# Tuning a minibinder against translation initiation factor IF-3

Target, bacterial IF-3: MLKRPLVNNQIRAPRVRVIDETGKQVGVLELEEALRITRERNLDLVQVTEKVTPAVCKIMDYGKYLYALQKKERKVKIKRAGELKGVRLGFNISPHDLETRARQAENFLKRGDKVRMELPLRGREKALPEFAKEKINKFLEILAGLIPYKVERELKREPRGFTMIIAKE

Starting binder, 87 residues: PFEGLSPGEREEAERALEALMQRAVGFVSQHFPFELHSVVLSTIEEAGYSGVGERLFALVQANVDRLREMDVDELERRMRELVAQAQ

Backbone model:
């Protein structure tokens, strides 16, 4: 989300470099003069820069800009959802490989991604859900030691095995 | 800013910075969307105080087509890279 600029009477800089609504530089003006010109045009004076001296300000329709920005942000929010990354635990996964998978999950969570943990069950493994759950609990125990997480979707038994979704807390 | 300069040297540096910023403001206003102006102009001004402002501005001009399409966070990172390149 973009930081809101200082507008009109919020501006404190005593002198400002003014860009008009067409993009032309008007020059460096006293703040009062810049505000007067802006009001004459039925527009807003918007401070562009925070650290530059003299502060750069633009004459524009700020309401129209905010409306356009809101539309743009809605599109970005659709695209900004963190990715869902898969981490697969084998039924017979070794303790060492379990730690490796937990570190892989940690890396995804650190980046803002969500993790879909999967433990496939095949053949007679489907009759041993408690053994699979023990592996999953160990994975979660290791992960808890690496990074705070929350369970976004609880452990669920599906025809192909167990799944759950984890996100950074 | 302009630490270590004599009064005459400081006056010349201030004029050079003003000339740089006038050109930079014109270019950025014409070529960048509004939400990116602060990042670009602040970085160019800082580079001007450090003596690399003209080089940074040239790099910004050379890369404008990519820079103008970035979001603010990506642009901040890329601008830091360009500052390092300008040194």
């Amino acid at each position: 989300m973009l930081k809101r600029p200082l507008v009109n009477n919020q501006i404190r800089a005593p002198r400002v470099r003014v860009i008009d609504e067409t993009g032309k530089q008007v020059g460096v003006l006293e703040l009062e003069e810049a505000l007067r010109i802006t009001r004459e045009r039925n527009l807003d004076l918007v401070q562009v820069t925070e650290k530059v001296t003299p502060a750069v300000c633009k004459i524009m329709d700020y309401g129209k800009y905010l409306y356009a920005l809101q539309k743009k942000e809605r599109k970005v929010k659709i695209k900004r959802a963190g990715e869902l990354k898969g981490v697969r635990l084998g039924f017979n996964i070794s303790p060492h490989d379990l730690e490796t998978r937990a570190r892989q999950a940690e890396n995804f969570l650190k980046r803002g991604d969500k993790v879909r943990m999967e433990l496939p069950l095949r053949g007679r493994e489907k009759a041993l859900p408690e053994f699979a759950k023990e592996k999953i609990n160990k994975f979660l125990e290791i992960l808890a030691g690496l990074i705070p997480y929350k369970v976004e979707r609880e452990l669920k038994r599906e025809p192909r095995g167990f799944t759950m979704i984890i996100a950074k807390e | 800013p302009f630490e270590g300069l004599s009064p005459g040297e400081r006056e010349e540096a201030e004029r050079a910075l003003e000339a740089l910023m006038q050109r930079a403001v014109g270019f950025v206003s014409q070529h960048f969307p509004f939400e990116l102006h602060s990042v670009v102009l602040s970085t160019i001004e800082e580079a001007g105080y450090s003596g690399v402002g003209e080089r940074l501005f040239a790099l910004v001009q050379a890369n404008v087509d990519r820079l103008r399409e970035m979001d603010v966070d990506e642009l901040e990172r890329r601008m830091r890279e360009l500052v390092a390149q300008a040194q």

The site on IF-3 centres on strands that carry the hydrophobic residues I19, V46, V48, V56 and M60, along with the positively charged R17 and K58. Around them lie a target loop containing G23 and Q25, another running from V48 to T53, and a helix bearing Y65 and L69.

The binder meets this surface with two helices. From helix 1, its E18 forms a salt bridge with target R17, while its V25 and S29 rest on target I19. From helix 2, its F34 sits among target V46, V48, K58, M60 and Y65, and the following turns run along the target's V48 to T53 loop.

All structures and binding outcomes described here are computational predictions, not measurements. Each variant carries substitutions in the binder and is compared with the current lead, which at first is the starting design.

## 1. M to I at position 21 and E to R at position 45

Changing M to I at position 21 and E to R at position 45 gives a variant that ranks far worse. In the current lead, M21 on helix 1 only grazes target R17 and V52, while E45 on helix 2 lies against target V52 and hydrogen bonds to the backbone of T53. The variant cannot be placed reliably on the target, so there are no new contacts to interpret, and neither substitution can be blamed alone. The starting design remains the current lead.

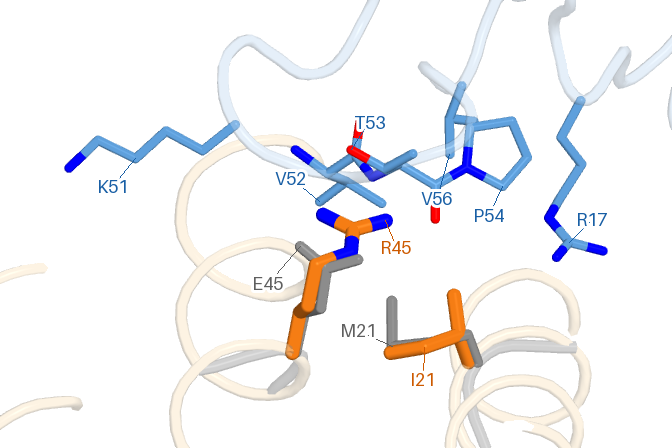
M to I at position 21 and E to R at position 45, laid onto the earlier design's pose near target R17, V52 and T53, with old side chains gray, new ones orange and target residues blue. Each close-up shows one of several predicted models, with close polar atoms joined by dashes; some don't hold up in repeat predictions, and the text doesn't count them.

## 2. S to D at position 38

With S to D at position 38, the design ranks better and becomes the current lead. The serine, on helix 2, hardly reaches target V48, T49 and E50. Aspartate settles against target T49, E50 and K51 and hydrogen bonds to the backbone of the last two. Nearby, binder S42 gains contact with target K51, while binder L41 loosens from T49.

A carboxylate is a good acceptor for the exposed backbone NH groups of a loop. Those bonds probably outweigh the cost of sitting near target E50, which is also negative.

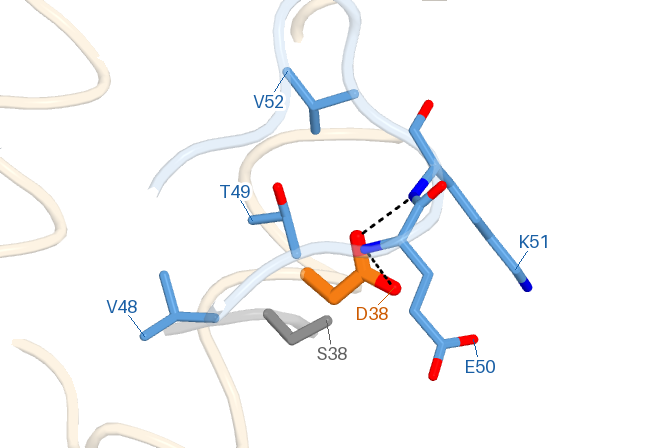
S to D at position 38, beside target V48, T49, E50, K51 and V52.

## 3. E to Q at position 45

The substitution E to Q at position 45 ranks better and is carried forward. Glutamine keeps the hydrogen bond to the backbone of target T53, though in this model it lacks glutamate's packing against V52. No added contact explains the gain. One possibility is that a neutral amide makes the same bond at a lower cost of shedding water.

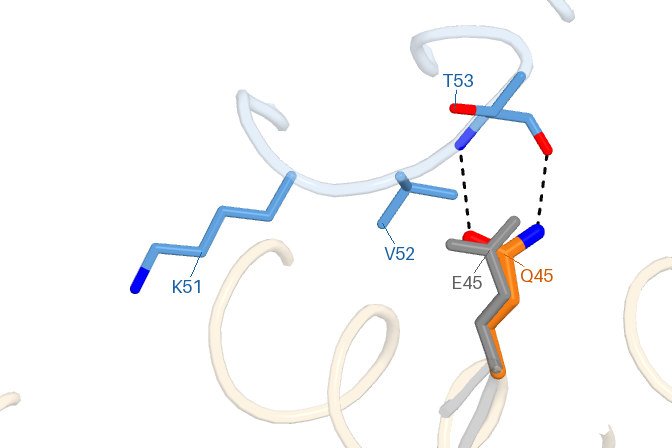
E to Q at position 45, with target K51, V52 and T53.

## 4. E to D at position 35

Changing E to D at position 35 leaves the ranking about the same. Binder E35, on helix 2, touches target L2 and pairs with K72 in the starting design, but in the current lead it merely brushes Y65. The shorter aspartate picks up the L2 contact and the K72 salt bridge. Ion pairs exposed to water often contribute little, which may be the case here. Glutamate stays.

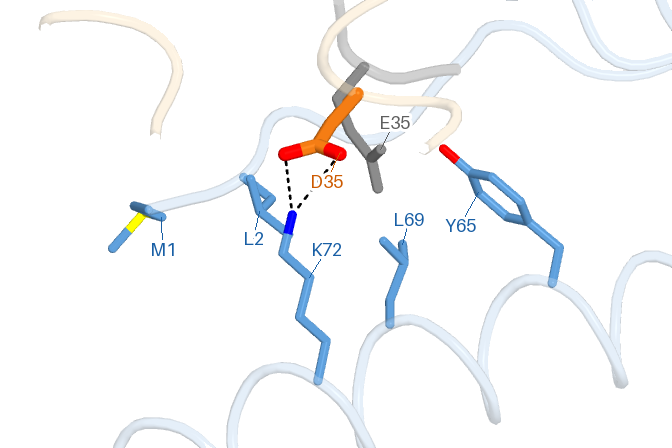
E to D at position 35, near target L2, Y65, L69 and K72.

## 5. S to N at position 29

A variant with S to N at position 29 ranks about level with the current lead. Serine, on helix 1, makes only faint contact with target I19 and K58. Asparagine reaches farther, resting on I19 and hydrogen bonding to K58. These contacts look useful but bring no clear predicted benefit, and the substitution is not kept.

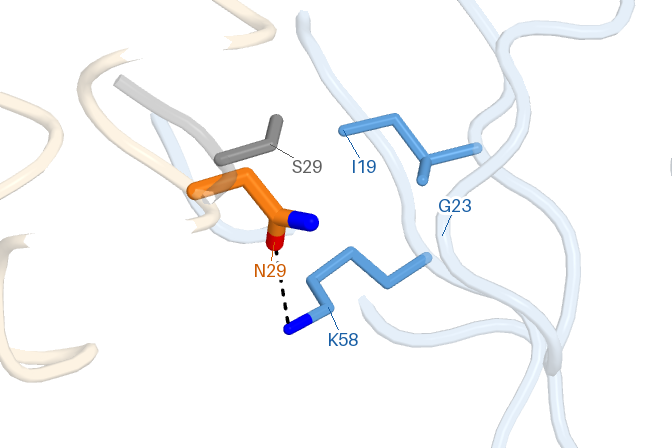
S to N at position 29, with target I19, G23 and K58.

## 6. L to W at position 41

The substitution L to W at position 41 ranks far worse and is dropped. Leucine, on helix 2, lightly touches target T49, V52 and V56. Tryptophan presses against target V48, T49 and V56, but binder V25 loses its packing on V56 and binder D38 loses its packing on E50. The bulky indole may act as a wedge, making its own contacts at the expense of residues on both helices.

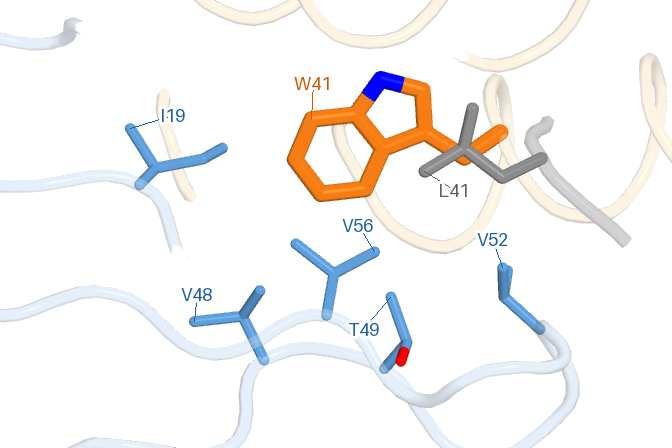
L to W at position 41, among target I19, V48, T49, V52 and V56.

## 7. E to D at position 35 and L to A at position 41

Together, E to D at position 35 and L to A at position 41 rank worse, so neither is kept. Aspartate trades a slight touch on target Y65 for packing and a salt bridge with K72. Alanine retains only a trace of contact with target V52, and binder V25 comes away from target Q25.

Since the aspartate alone makes little difference in variant 4, alanine is the likelier cause. Read alongside the tryptophan result, this suggests that position 41 suits a medium-sized side chain.

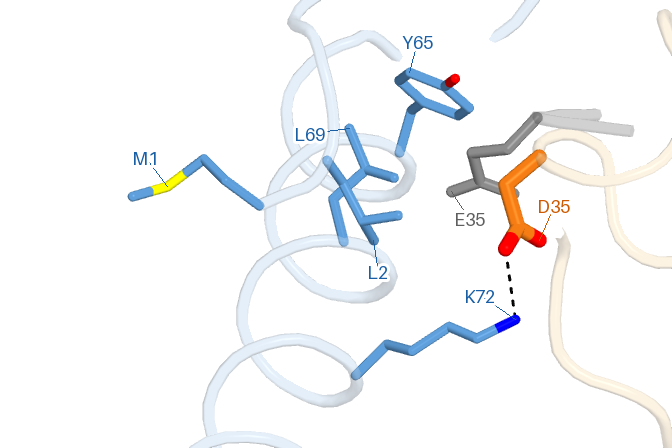
E to D at position 35, shown with target L2, Y65, L69 and K72.

## 8. H to M at position 37

After H to M at position 37, the design ranks better and takes over as the current lead. The histidine, on helix 2, leans on target K58, whereas methionine lies against target V48. A flexible, nonpolar side chain plausibly fits the valine's hydrophobic surface better than a rigid, polar ring does.

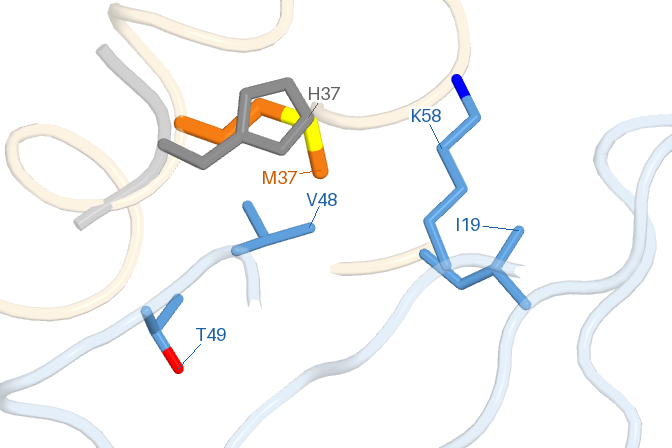
H to M at position 37, near target I19, V48, T49 and K58.

## 9. S to W at position 42

Introducing S to W at position 42 makes the design rank worse, and serine stays. Both side chains reach from helix 2 to target K51, so the large ring finds no new partner. Elsewhere, binder E35 gains contact with target L2, but binder Q45 loses the packing on target V52 that it has in the current lead. The added bulk may disturb how the helix sits along the loop.

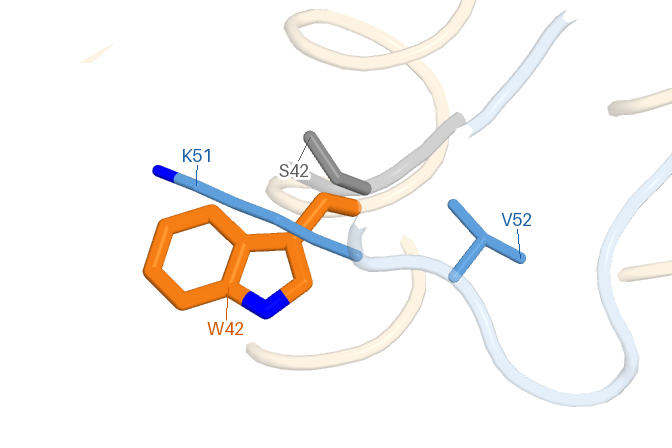
S to W at position 42, beside target K51 and V52.

## 10. E to M at position 35

The ranking is essentially unchanged by E to M at position 35. In the current lead, glutamate lies against target Y65 and hydrogen bonds to it. Methionine gives up that bond and only skims target L2 and Y65. The loss costs little, suggesting that this position bears little of the interface. The substitution is not carried forward.

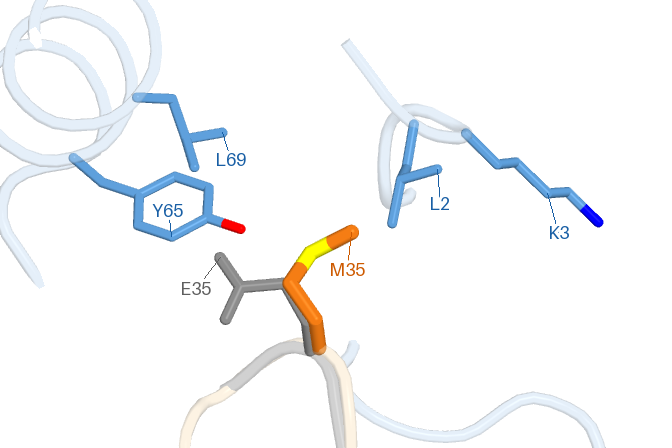
E to M at position 35, with target L2, K3, Y65 and L69.

## 11. V to A at position 25

With V to A at position 25, the variant ranks about the same. Valine, on helix 1, nestles among target R17, I19, Q25 and V56, while alanine scarcely reaches the first three. Binder S29 gains packing on target I19, which may compensate. A well-connected residue is evidently not always essential, though the current lead keeps its valine.

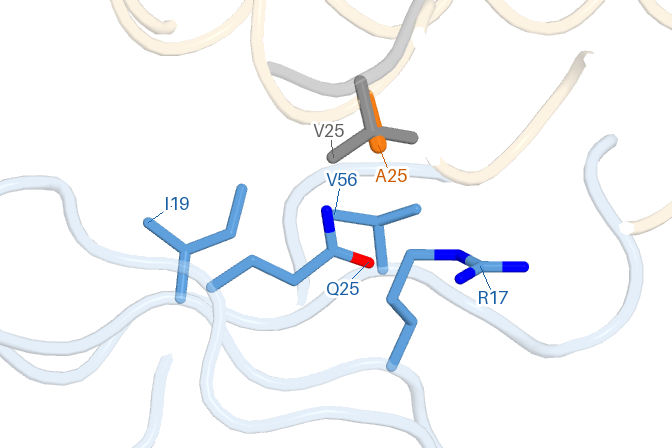
V to A at position 25, among target R17, I19, Q25 and V56.

## 12. Q to H at position 22

Changing Q to H at position 22 has no clear effect on the ranking. This helix 1 position makes a backbone hydrogen bond to target Q25 with either residue, as is reasonable for a bond involving the main chain. Histidine also lays its ring against Q25, apparently to little advantage. The current lead is unchanged.

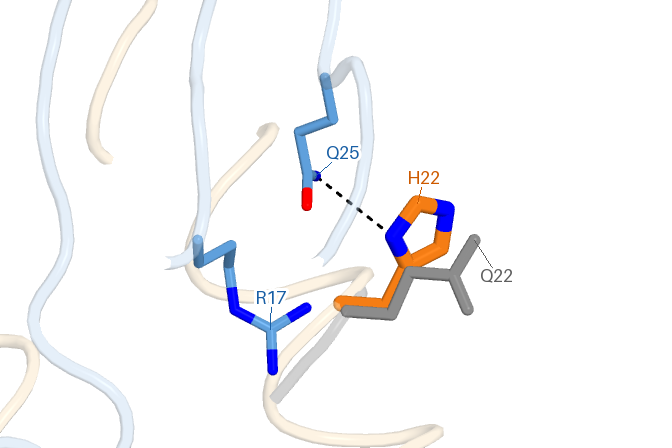
Q to H at position 22, near target R17 and Q25.

## 13. D to K at position 38

The variant with D to K at position 38 ranks worse and is set aside. Aspartate contacts target T49 and bonds to the backbone of E50 and K51; lysine rests on target V48 instead. Binder S42 also loses target K51. On helix 1, binder S29 gains packing on target I19, and binder S29 and Q30 bond to the backbone of target G23, without making up the difference.

Charge alone would argue for lysine near target E50. The result suggests that accepting hydrogen bonds from the loop, which the lysine side chain cannot do, matters more.

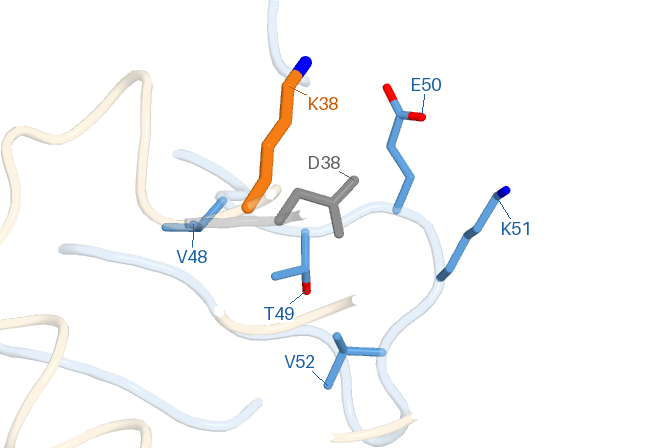
D to K at position 38, beside target V48, T49, E50, K51 and V52.

## 14. F to M at position 34 and D to M at position 38

Combining F to M at position 34 with D to M at position 38 ranks worse, and the current lead stands. Binder M34 keeps phenylalanine's contacts with target V46, V48, M60 and Y65, exchanging P5 for K58. Binder M38 touches target T49 and E50 but makes no backbone hydrogen bonds, and binder S42 again loses target K51. The missing bonds echo variant 13 and could explain the drop, but the effect of removing the aromatic ring cannot be separated out.

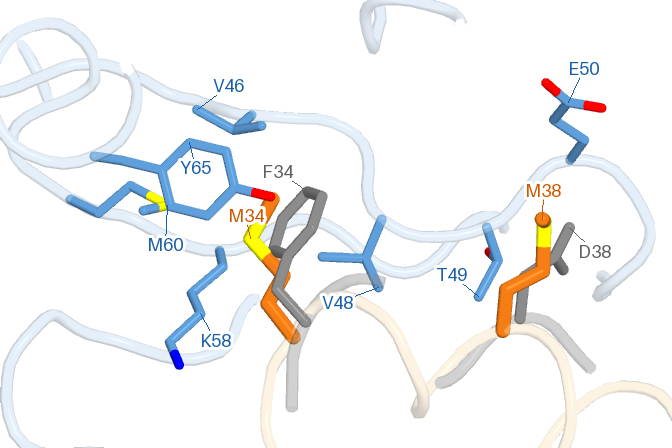
F to M at position 34 and D to M at position 38, with target V46, V48, T49, E50, M60 and Y65.

## 15. Q to Y at position 22 and S to N at position 29

Paired, Q to Y at position 22 and S to N at position 29 rank better, and both enter the current lead. Tyrosine preserves the backbone hydrogen bond to target Q25 and adds packing against it. Where serine just grazes target I19 and G23, asparagine sits on I19 and hydrogen bonds to target K58.

Asparagine alone is neutral in an earlier lead, as is histidine at position 22 despite contacts like tyrosine's. Tyrosine is not tested alone, so the gain may come from its larger ring or from the two substitutions jointly steadying helix 1.

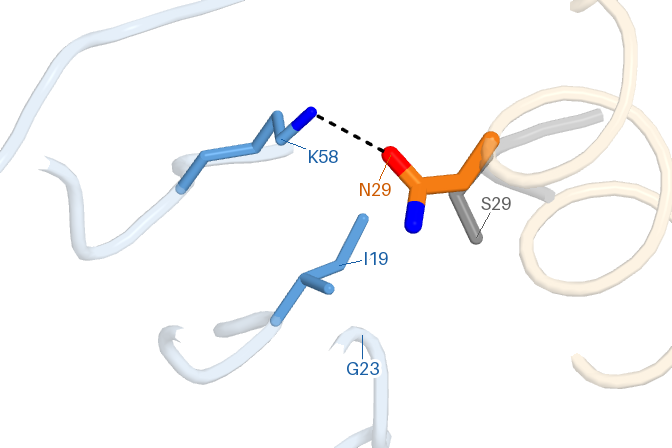
S to N at position 29, shown near target I19, G23 and K58.

## 16. S to E at position 42

The substitution S to E at position 42 ranks on a par with the current lead and is not adopted. Like serine, glutamate lies against target K51, but no salt bridge appears despite the opposite charges. Binder D38 meanwhile loses its bond to the K51 backbone, which may offset any attraction gained.

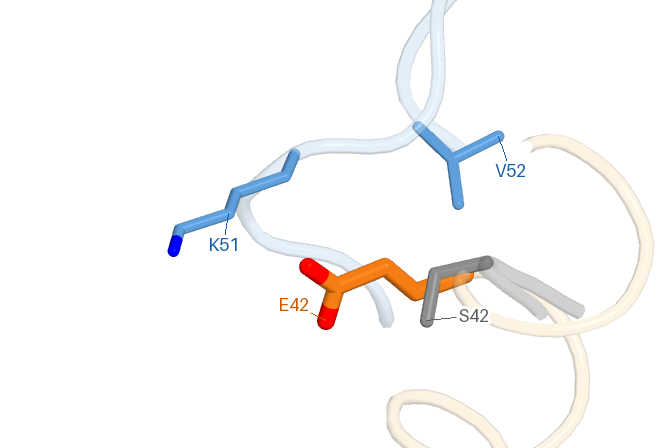
S to E at position 42, beside target K51 and V52.

## 17. E to L at position 35 and M to I at position 37

A variant carrying E to L at position 35 and M to I at position 37 ranks worse, so neither is retained. Leucine replaces the hydrogen bond to target Y65 with packing on L69, while isoleucine contacts target V48 as methionine does. These contacts do not clearly explain the drop. Because position 35 tolerates aspartate and methionine, suspicion falls on the stiffer, beta-branched isoleucine, but no variant isolates it.

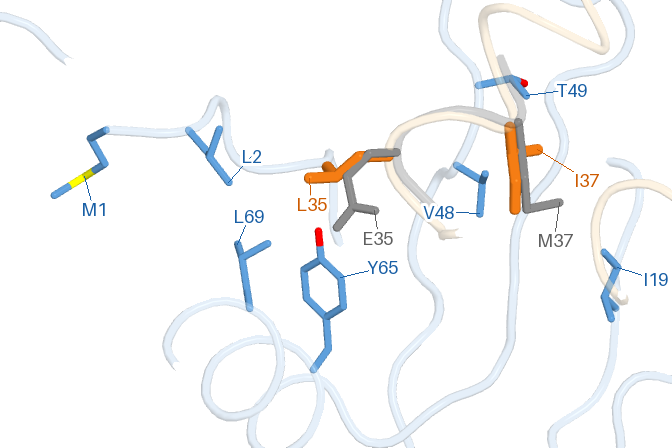
E to L at position 35 and M to I at position 37, with target V48, T49, Y65 and L69.

## The final design

The best design overall is variant 15: PFEGLSPGEREEAERALEALMYRAVGFVNQHFPFELMDVVLSTIQEAGYSGVGERLFALVQANVDRLREMDVDELERRMRELVAQAQ

It ranks far better than the starting design, and its interface is predicted with confidence. It carries Q to Y at position 22, S to N at position 29, H to M at position 37, S to D at position 38 and E to Q at position 45.

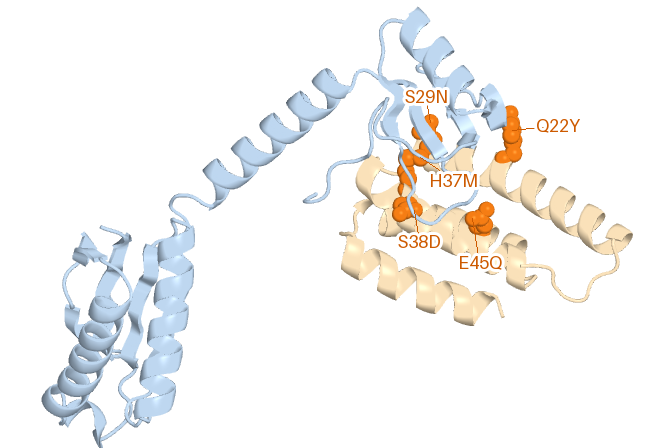
The whole final complex, with the target pale blue, the binder pale orange and side chains that differ from the start as orange spheres.

## What IF-3 wants from a binder

The predictions favor a helix 2 that hydrogen bonds to the backbone of the target's loop: aspartate at binder position 38 for target E50 and K51, and neutral glutamine at position 45 for T53. Beside these they favor nonpolar cover, with methionine at position 37 on target V48 and medium-sized leucine at position 41 on T49. Binder F34 spans target P5, V46, V48, M60 and Y65, although its need for a ring is not tested alone.

On helix 1, the favored pairing is tyrosine at position 22 against target Q25 with asparagine at position 29 against I19 and K58. Binder E18 keeps its salt bridge to target R17 but is never varied. Position 25 tolerates alanine, and position 35 tolerates aspartate or methionine.

The predictions disfavor tryptophan at position 41 or 42, lysine at position 38, and probably alanine at position 41. Isoleucine at position 21 with arginine at 45, methionine at both 34 and 38, and leucine at 35 with isoleucine at 37 are disfavored as pairs. Overall, predicted binding seems to benefit more from a close fit to the loop and its backbone than from crowding it or simply matching its charges.